The starting design is a 70-residue minibinder set against hydroxymyristoyl-ACP dehydratase from Gammaproteobacteria. Every structure and outcome here is a computed prediction, not a laboratory finding.

Target sequence: MQTLIQSTIRHIGAGHPSLPGHFPGHPVVPGVVILDQVAAVAHAHGLGPVEALPQVKFLAPLGPETAFRVEIDPPGHGGRQAFRVLAADGEAPVTFCAGQLITTHDTADA

Starting binder sequence: SPPRRLRINVTFDPGVSLRYLIDQFRDDANLLLDLGPPVRRIVEPEPNGARITLEFESGSILEVLLEREQ

The predicted pose of the binder on its target:
């Protein structure tokens, strides 16, 4: 049984190329960039490429320079792994995004 | 690497703008490692939201279903 994956502290820099056009005067990290962070954390911890995100909910806007962590649970029912993107400060962290992911397995496919 | 097909199902609360969410999946965003910018973007209405299809030069496809939560 795999254990909980917890990333190191991460942030999206104020100069990130996705920020222009999202929204003049109100920079918000696009949801797809947040999901790219989740996929990168999965990869860094030995999971295969993300194959599906069967459930995603964006719960709070994430600003540039805001510290966050990604957590990914061990596989549960149907091989789905719950994940969350949490503020990395404070005792009761704000959740920016939560959902479920499925990765490509290294198991023989035959 | 072979072309990939990735499906994302997003639910959203009634107070969240559908247009805002559609813009989260534009052609200038980096997507899920190694996809690069898409070459085609299709937005289709759905009864409870929208479906966005992004096609990439590699032949990979990202499909995003946006559904309003009740």
């Amino acid at each position: 049984m795999q254990t909980l994956i917890q990333s190191t502290i991460r942030h999206i820099g104020a100069g990130h190329p996705s920020l222009p056009g999202h929204f003049p005067g109100h920079p918000v990290v696009p949801g797809v960039v947040i999901l790219d962070q989740v996929a990168a954390v999965a990869h860094a911890h030995g999971l295969g490429p993300v194959e599906a995100l069967p459930q995603v909910k964006f719960l709070a806007p994430l600003g540039p320079e805001t510290a966050f962590r990604v957590e990914i649970d061990p596989p549960g029912h149907g091989g789905r792994q719950a994940f969350r993107v949490l503020a990395a400060d404070g005792e009761a962290p704000v959740t920016f995004c939560a959902g479920q992911l499925i990765t490509t397995h290294d198991t023989a496919d035959a | 690497s072979p072309p990939r097909r990735l499906r994302i199902n997003v639910t959203f609360d009634p107070g969240v703008s559908l247009r805002y969410l559609i813009d989260q999946f534009r052609d200038d965003a980096n997507l899920l490692l190694d996809l690069g910018p898409p070459v085609r973007r299709i937005v289709e209405p759905e009864p409870n939201g929208a479906r966005i299809t992004l096609e990439f030069e590699s032949g990979s496809i990202l499909e995003v279903l946006l559904e309003r939560e009740q």

The binder's first strand lies along a target strand, with Arg7, Asn9 and Thr11 making backbone hydrogen bonds to the target's Leu53 and Val56. Binder Leu6 rests against target Val50, Glu51 and Ala52, while Ile8 and Val10 cover the target's hydrophobic Leu35, Leu53, Val56 and Phe58. Binder Asp13 and Glu69 form salt bridges with target Lys57, and the binder's first helix and following loop meet target Phe23, Gly31, Val32 and Asp36. Each design below makes substitutions in the parent, meaning the best binder up to that point.

Does changing Asp13 to Asn and Arg26 to His enhance predicted affinity over the starting design? No, it is greatly diminished. Neutral Asn13 loses the salt bridge to target Lys57, and His26 loses arginine's light contact with target Gly21 and His22. Binder Leu32 also gives up its backbone hydrogen bond to target Asp36. The lost charge pair is a plausible cause, though the two loop substitutions cannot be separated here.

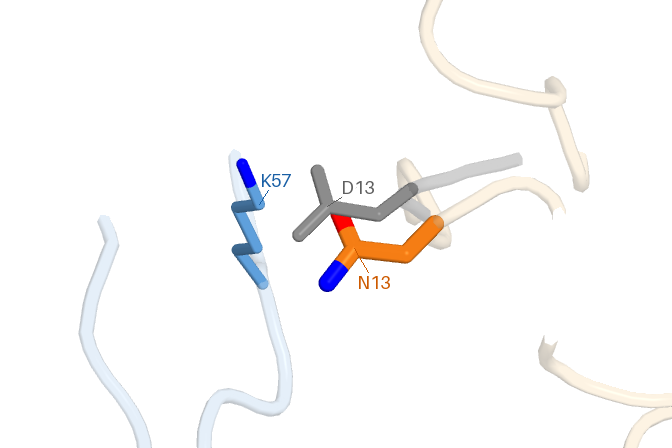
Asp13 to Asn beside target Lys57, with the old side chain in gray, the new one in orange and target residues in blue. Only one of the repeated predictions is pictured each time, with dashes for its possible hydrogen bonds; the discussion ignores those that don't recur across predictions.

How does Thr11 to Ile affect the binder? It probably matches the parent. Either residue makes the same backbone hydrogen bond to target Val56, and both are beta-branched and suited to a strand, which may explain the tolerance. The parent keeps Thr11.

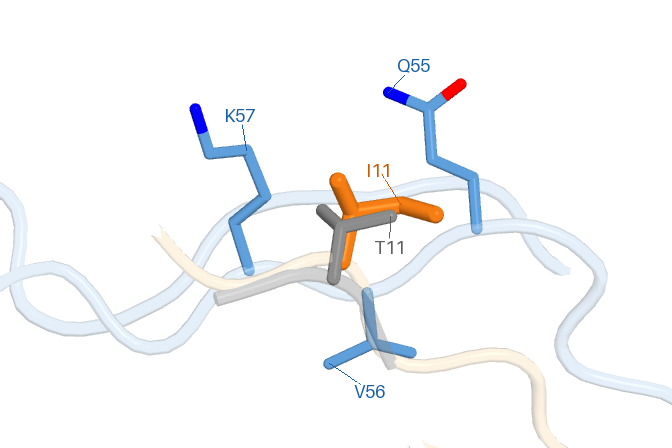
Thr11 to Ile, with target Gln55, Val56 and Lys57.

Does Asp13 to Pro strengthen, weaken or preserve binding? It weakens it, by this prediction. The salt bridge to target Lys57 disappears again, as does binder Leu32's hydrogen bond to target Asp36. Proline also constrains the loop, but both replacements of Asp13 remove a negative charge, suggesting that the charge matters.

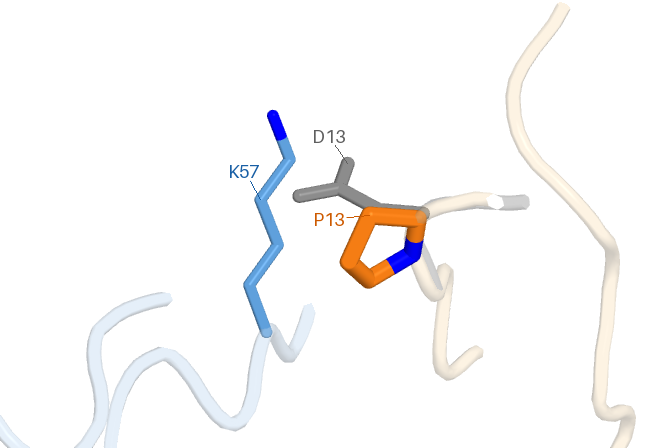
Asp13 to Pro, with target Lys57.

Would Leu6 to Asn be expected to raise or lower binding? Lower it, and sharply. Leucine lies against target Val50, Glu51 and Ala52, whereas with asparagine the binder cannot be placed reliably. A polar amide seems a poor substitute for a hydrophobic side chain at this end of the strand.

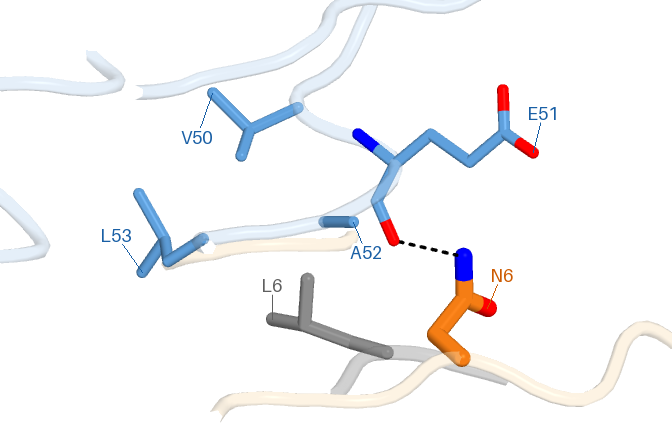
Leu6 to Asn, with target Val50, Glu51, Ala52 and Leu53.

Does Leu6 to Arg improve on the parent's predicted affinity? No, it falls far below. Arginine still touches target Glu51 but leaves Val50 and Ala52, and binder Arg4 loses its hydrogen bond to the Val50 backbone. An opposite charge near Glu51 apparently cannot replace leucine's nonpolar fit.

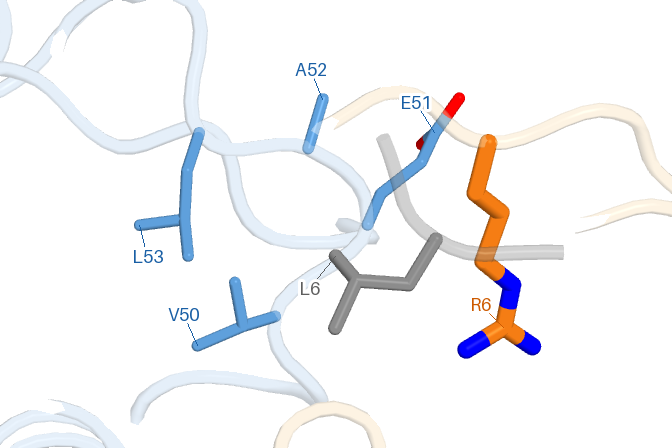
Leu6 to Arg, with target Val50, Glu51, Ala52 and Leu53.

How does the binder fare with Ile8 to Met and Glu69 to Tyr? It probably underperforms the parent by a wide margin. Ile8 had fitted against target Leu35, Leu53 and Val56, and Glu69 had paired with target Lys57; the new design has no trustworthy placement. Either the more flexible methionine or the missing charge could be responsible.

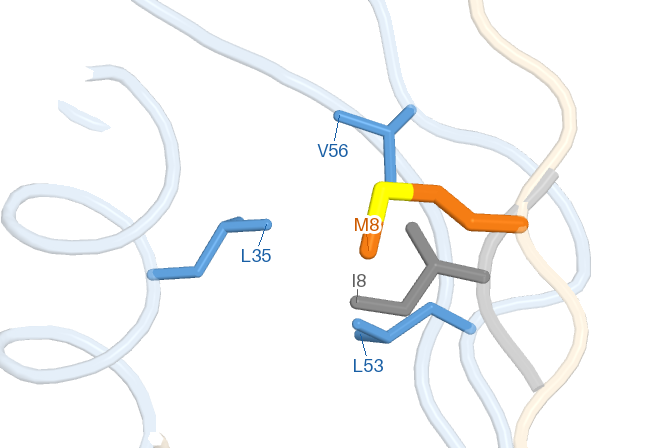
Ile8 to Met, with target Leu35, Leu53 and Val56.

What is the best estimate for Val16 to Glu? Predicted binding strengthens. Valine in this loop makes no consistent target contact, while glutamate just grazes target Phe58, and binder Leu6 slips off target Val50. These small changes do not explain the gain. The design with Glu16 becomes the parent.

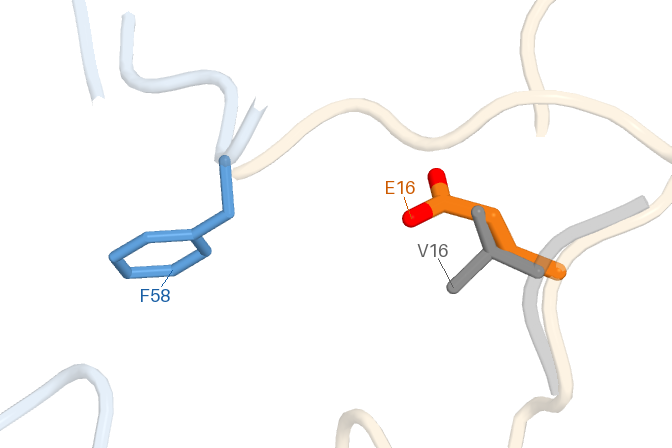
Val16 to Glu, with target Phe58.

Would Arg7 to Ile with Ile8 to Trp be expected to raise or lower binding? Lower it, most likely by a lot. Tryptophan keeps target Leu35 and Leu53 and reaches Val50, hydrogen bonding to its backbone, but the binder moves. Ile7 only brushes target Glu51 and Ala52, losing the backbone bond to Leu53, while binder Asn9 and Arg4 lose their bonds to target Val56 and Val50. The bulky ring may disrupt the strand pairing, though Ile7 could contribute.

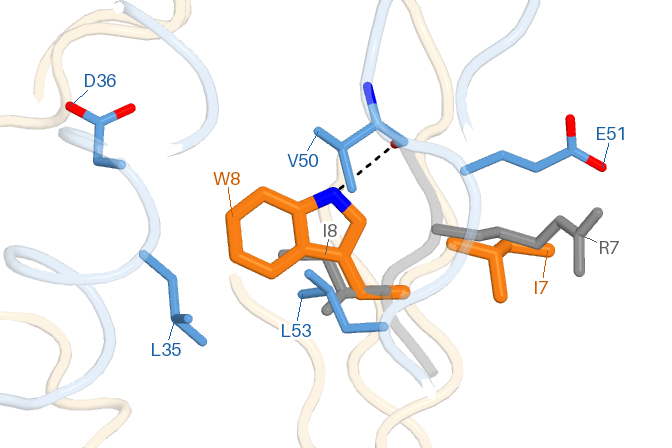
Ile8 to Trp and Arg7 to Ile, with the old binder laid onto the new pose, beside target Leu35, Asp36, Val50, Glu51 and Leu53.

Do Tyr20 to Glu and Leu21 to Phe enhance predicted affinity? No, it is comparable. In the binder's first helix, Glu20 gives up tyrosine's contact with target Phe23, while Phe21 sits against target Phe58, which leucine hardly reached. One aromatic contact may offset the other. Neither substitution is kept.

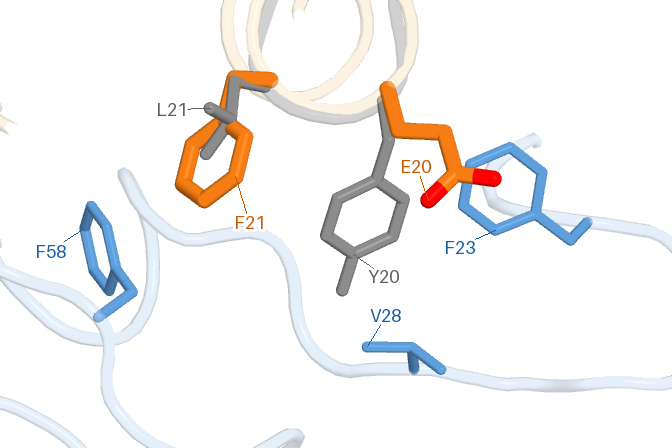
Tyr20 to Glu and Leu21 to Phe, with target Phe23, Val28 and Phe58.

What does Asn30 to Tyr do to the binder? It probably performs about as well as the parent. Asparagine only skims target Asp36, and tyrosine finds no lasting partner, so this loop position seems to contribute little. Asn30 stays.

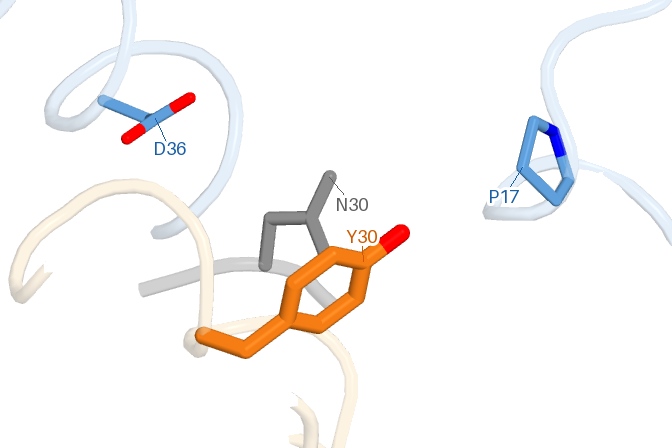
Asn30 to Tyr, with target Pro17 and Asp36.

Do Asn30 to Leu and Leu33 to Arg strengthen, weaken or preserve binding? They preserve it, by this prediction. Leu30 touches target Asp36 as lightly as asparagine did, and position 33 trades target Val50 for His43. Binder Ile8 also regains contact with target Val56. The loop seems able to swap partners at little cost, and the parent is unchanged.

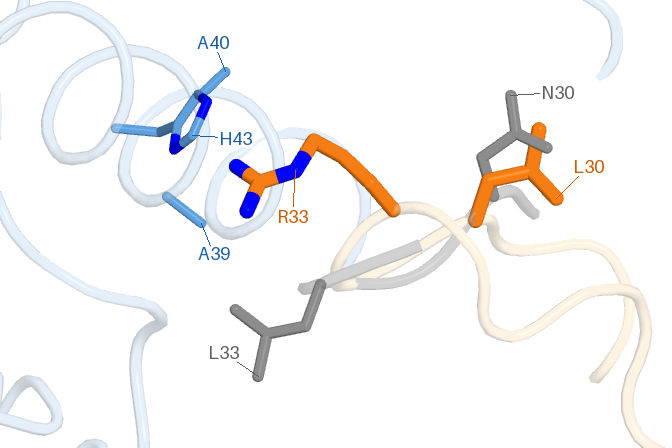
Leu33 to Arg and Asn30 to Leu, with the old binder laid onto the new pose, beside target Ala39, Ala40 and His43.

Should Arg4 to Val with Leu6 to Asp raise or lower binding? The prediction is a steep drop. In the parent, Arg4 hydrogen bonds to the backbone of target Val50 and Leu6 lies against Glu51 and Ala52. After the change, no dependable arrangement emerges. Valine's side chain cannot donate a hydrogen bond, and aspartate brings a like charge near Glu51, so either could hurt.

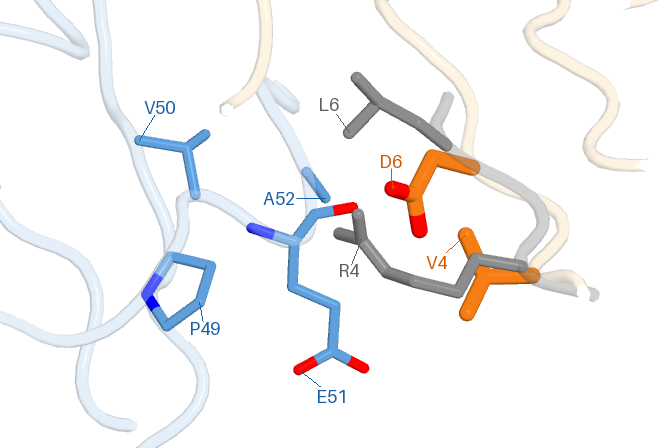
Leu6 to Asp and Arg4 to Val, laid onto the earlier design's pose, with target Pro49, Val50, Glu51 and Ala52.

Does Leu6 to Asp alone enhance predicted affinity? No, it is severely diminished. Even with Arg4 present, replacing the leucine that meets target Glu51 and Ala52 leaves the binder's position uncertain. Repulsion from Glu51 may add to the cost, but neutral asparagine and positive arginine also fare badly, so lost hydrophobic packing is the likelier common cause.

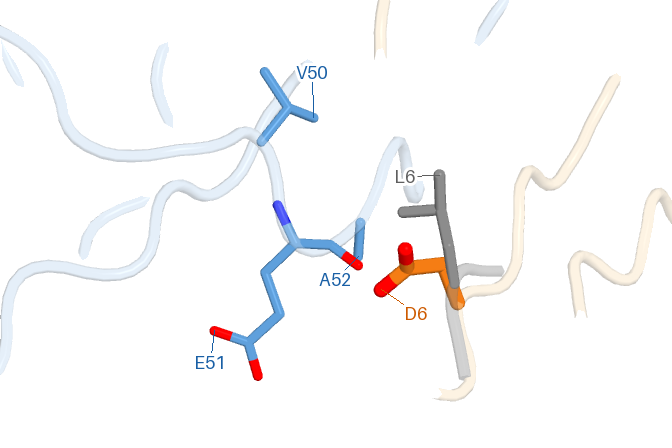
Leu6 to Asp, laid onto the earlier design's pose, with target Val50, Glu51 and Ala52.

How do Arg4 to Tyr and Ile8 to Leu compare with the parent? They probably underperform it badly. Arg4 had bonded to the backbone of target Val50 and Ile8 had nestled against target Leu35 and Leu53, but this design finds no convincing fit. Leucine keeps isoleucine's size while changing its branching, so shape may matter, although the loss of Arg4 could equally be to blame.

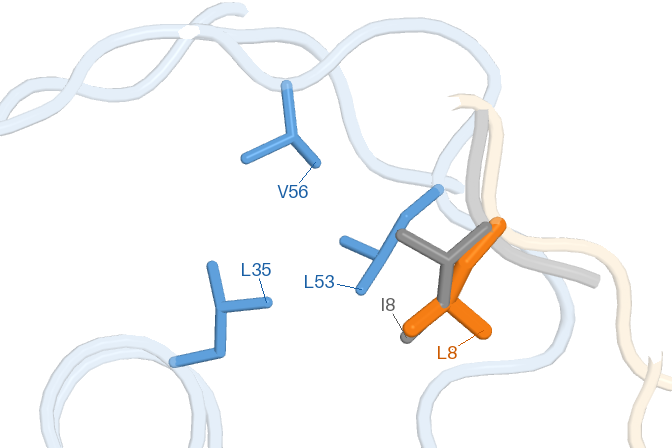
Ile8 to Leu, with target Leu35, Leu53 and Val56.

What is the best estimate for the binder's Leu32 to Ala? Predicted binding is preserved. The smaller side chain retains only a faint contact with target Asp36, while binder Ile8 picks up target Val56 and binder Asp23 meets target Phe23. Leucine against a charged aspartate may have offered little to lose. Alanine is not adopted.

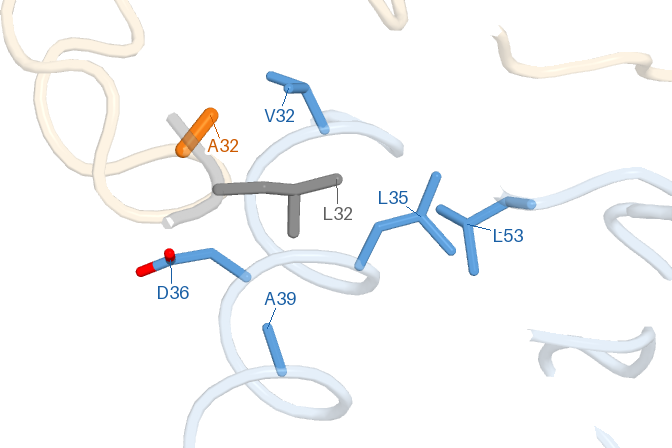
Binder Leu32 to Ala, with target Val32, Leu35, Asp36, Ala39 and Leu53.

Would Leu31 to Arg with Leu32 to Ile be expected to raise or lower binding? Raise it, most likely. Arg31 abandons leucine's contact with target Val32, and position 32 takes that contact over, moving from target Asp36 to a more suitable hydrophobic partner. Binder Gln24 leaves target Pro30 but gains a bond between its backbone and that of target Gly31, and binder Ile8 again reaches target Val56. The loop may simply seat better, though neither substitution can be credited alone. Both pass into the new parent.

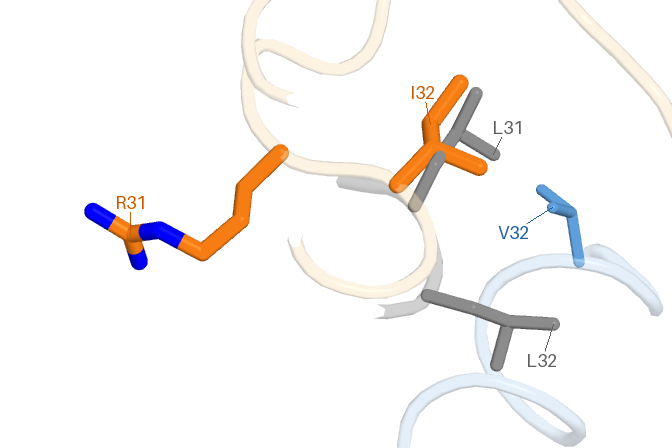
Binder Leu32 to Ile and Leu31 to Arg, with the old binder laid onto the new pose, beside target Val32.

Does Asp28 to Asn enhance predicted affinity over this parent? No, it is much diminished. Aspartate has no regular target contact, and asparagine gains one with target Val32, but the binder settles differently. Despite new hydrogen bonds to target His22 and Pro54, binder Ile8 loses target Leu35 and Val56, and binder Asp13 loses its salt bridge to Lys57. Asp28 may help hold the loop in shape, although the contacts do not show how.

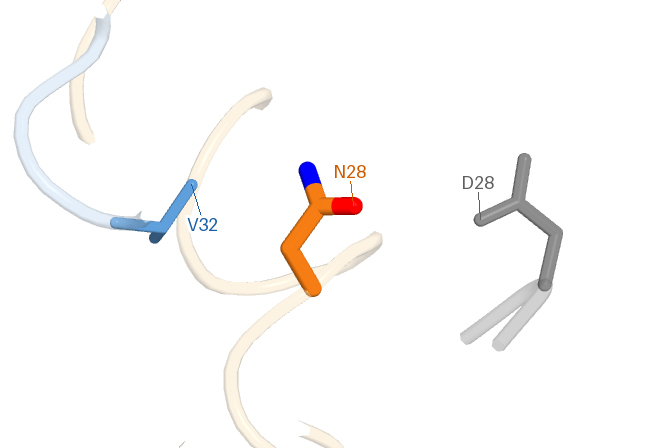
Asp28 to Asn, with the old binder laid onto the new pose, beside target Val32.

The best design overall carries Val16 to Glu, Leu31 to Arg and Leu32 to Ile. It is predicted to bind far better than the start, with a confidently modelled interface.

Final binder sequence: SPPRRLRINVTFDPGESLRYLIDQFRDDANRILDLGPPVRRIVEPEPNGARITLEFESGSILEVLLEREQ

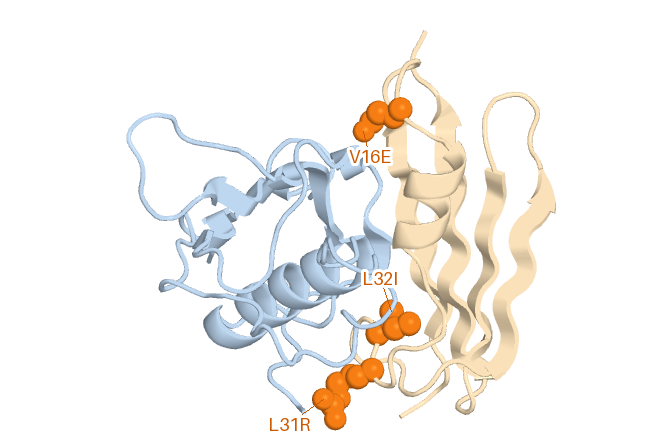
The whole final complex, with the target in pale blue, the binder in pale orange and side chains that differ from the start as orange spheres.

What does this target want from a binder? The predictions favor a strand whose positions 7, 9 and 11 pair through the backbone with target Leu53 and Val56, with hydrophobic side chains alongside: leucine at 6, isoleucine at 8 and valine at 10. They favor keeping an acid at 13 for target Lys57. Binder Glu69 shares that lysine and Arg4 bonds to the target Val50 backbone, though neither is changed alone. Beside the strand, binder Gln24 hydrogen bonds with target Gly31 and Val32, and Phe25 and Ile32 give nonpolar cover to Val32. Glu16 and the Arg31 and Ile32 pair are favored, while positions 11, 20, 21, 30 and 33 tolerate the substitutions tried.

The predictions argue against polar or charged residues at 6 and against replacing Asp28 with asparagine. They also suggest caution at Ile8, whose replacements all fare poorly, though always with a second substitution. A new contact appears to be worth little if it displaces the strand pairing, its hydrophobic packing or the salt bridge to target Lys57.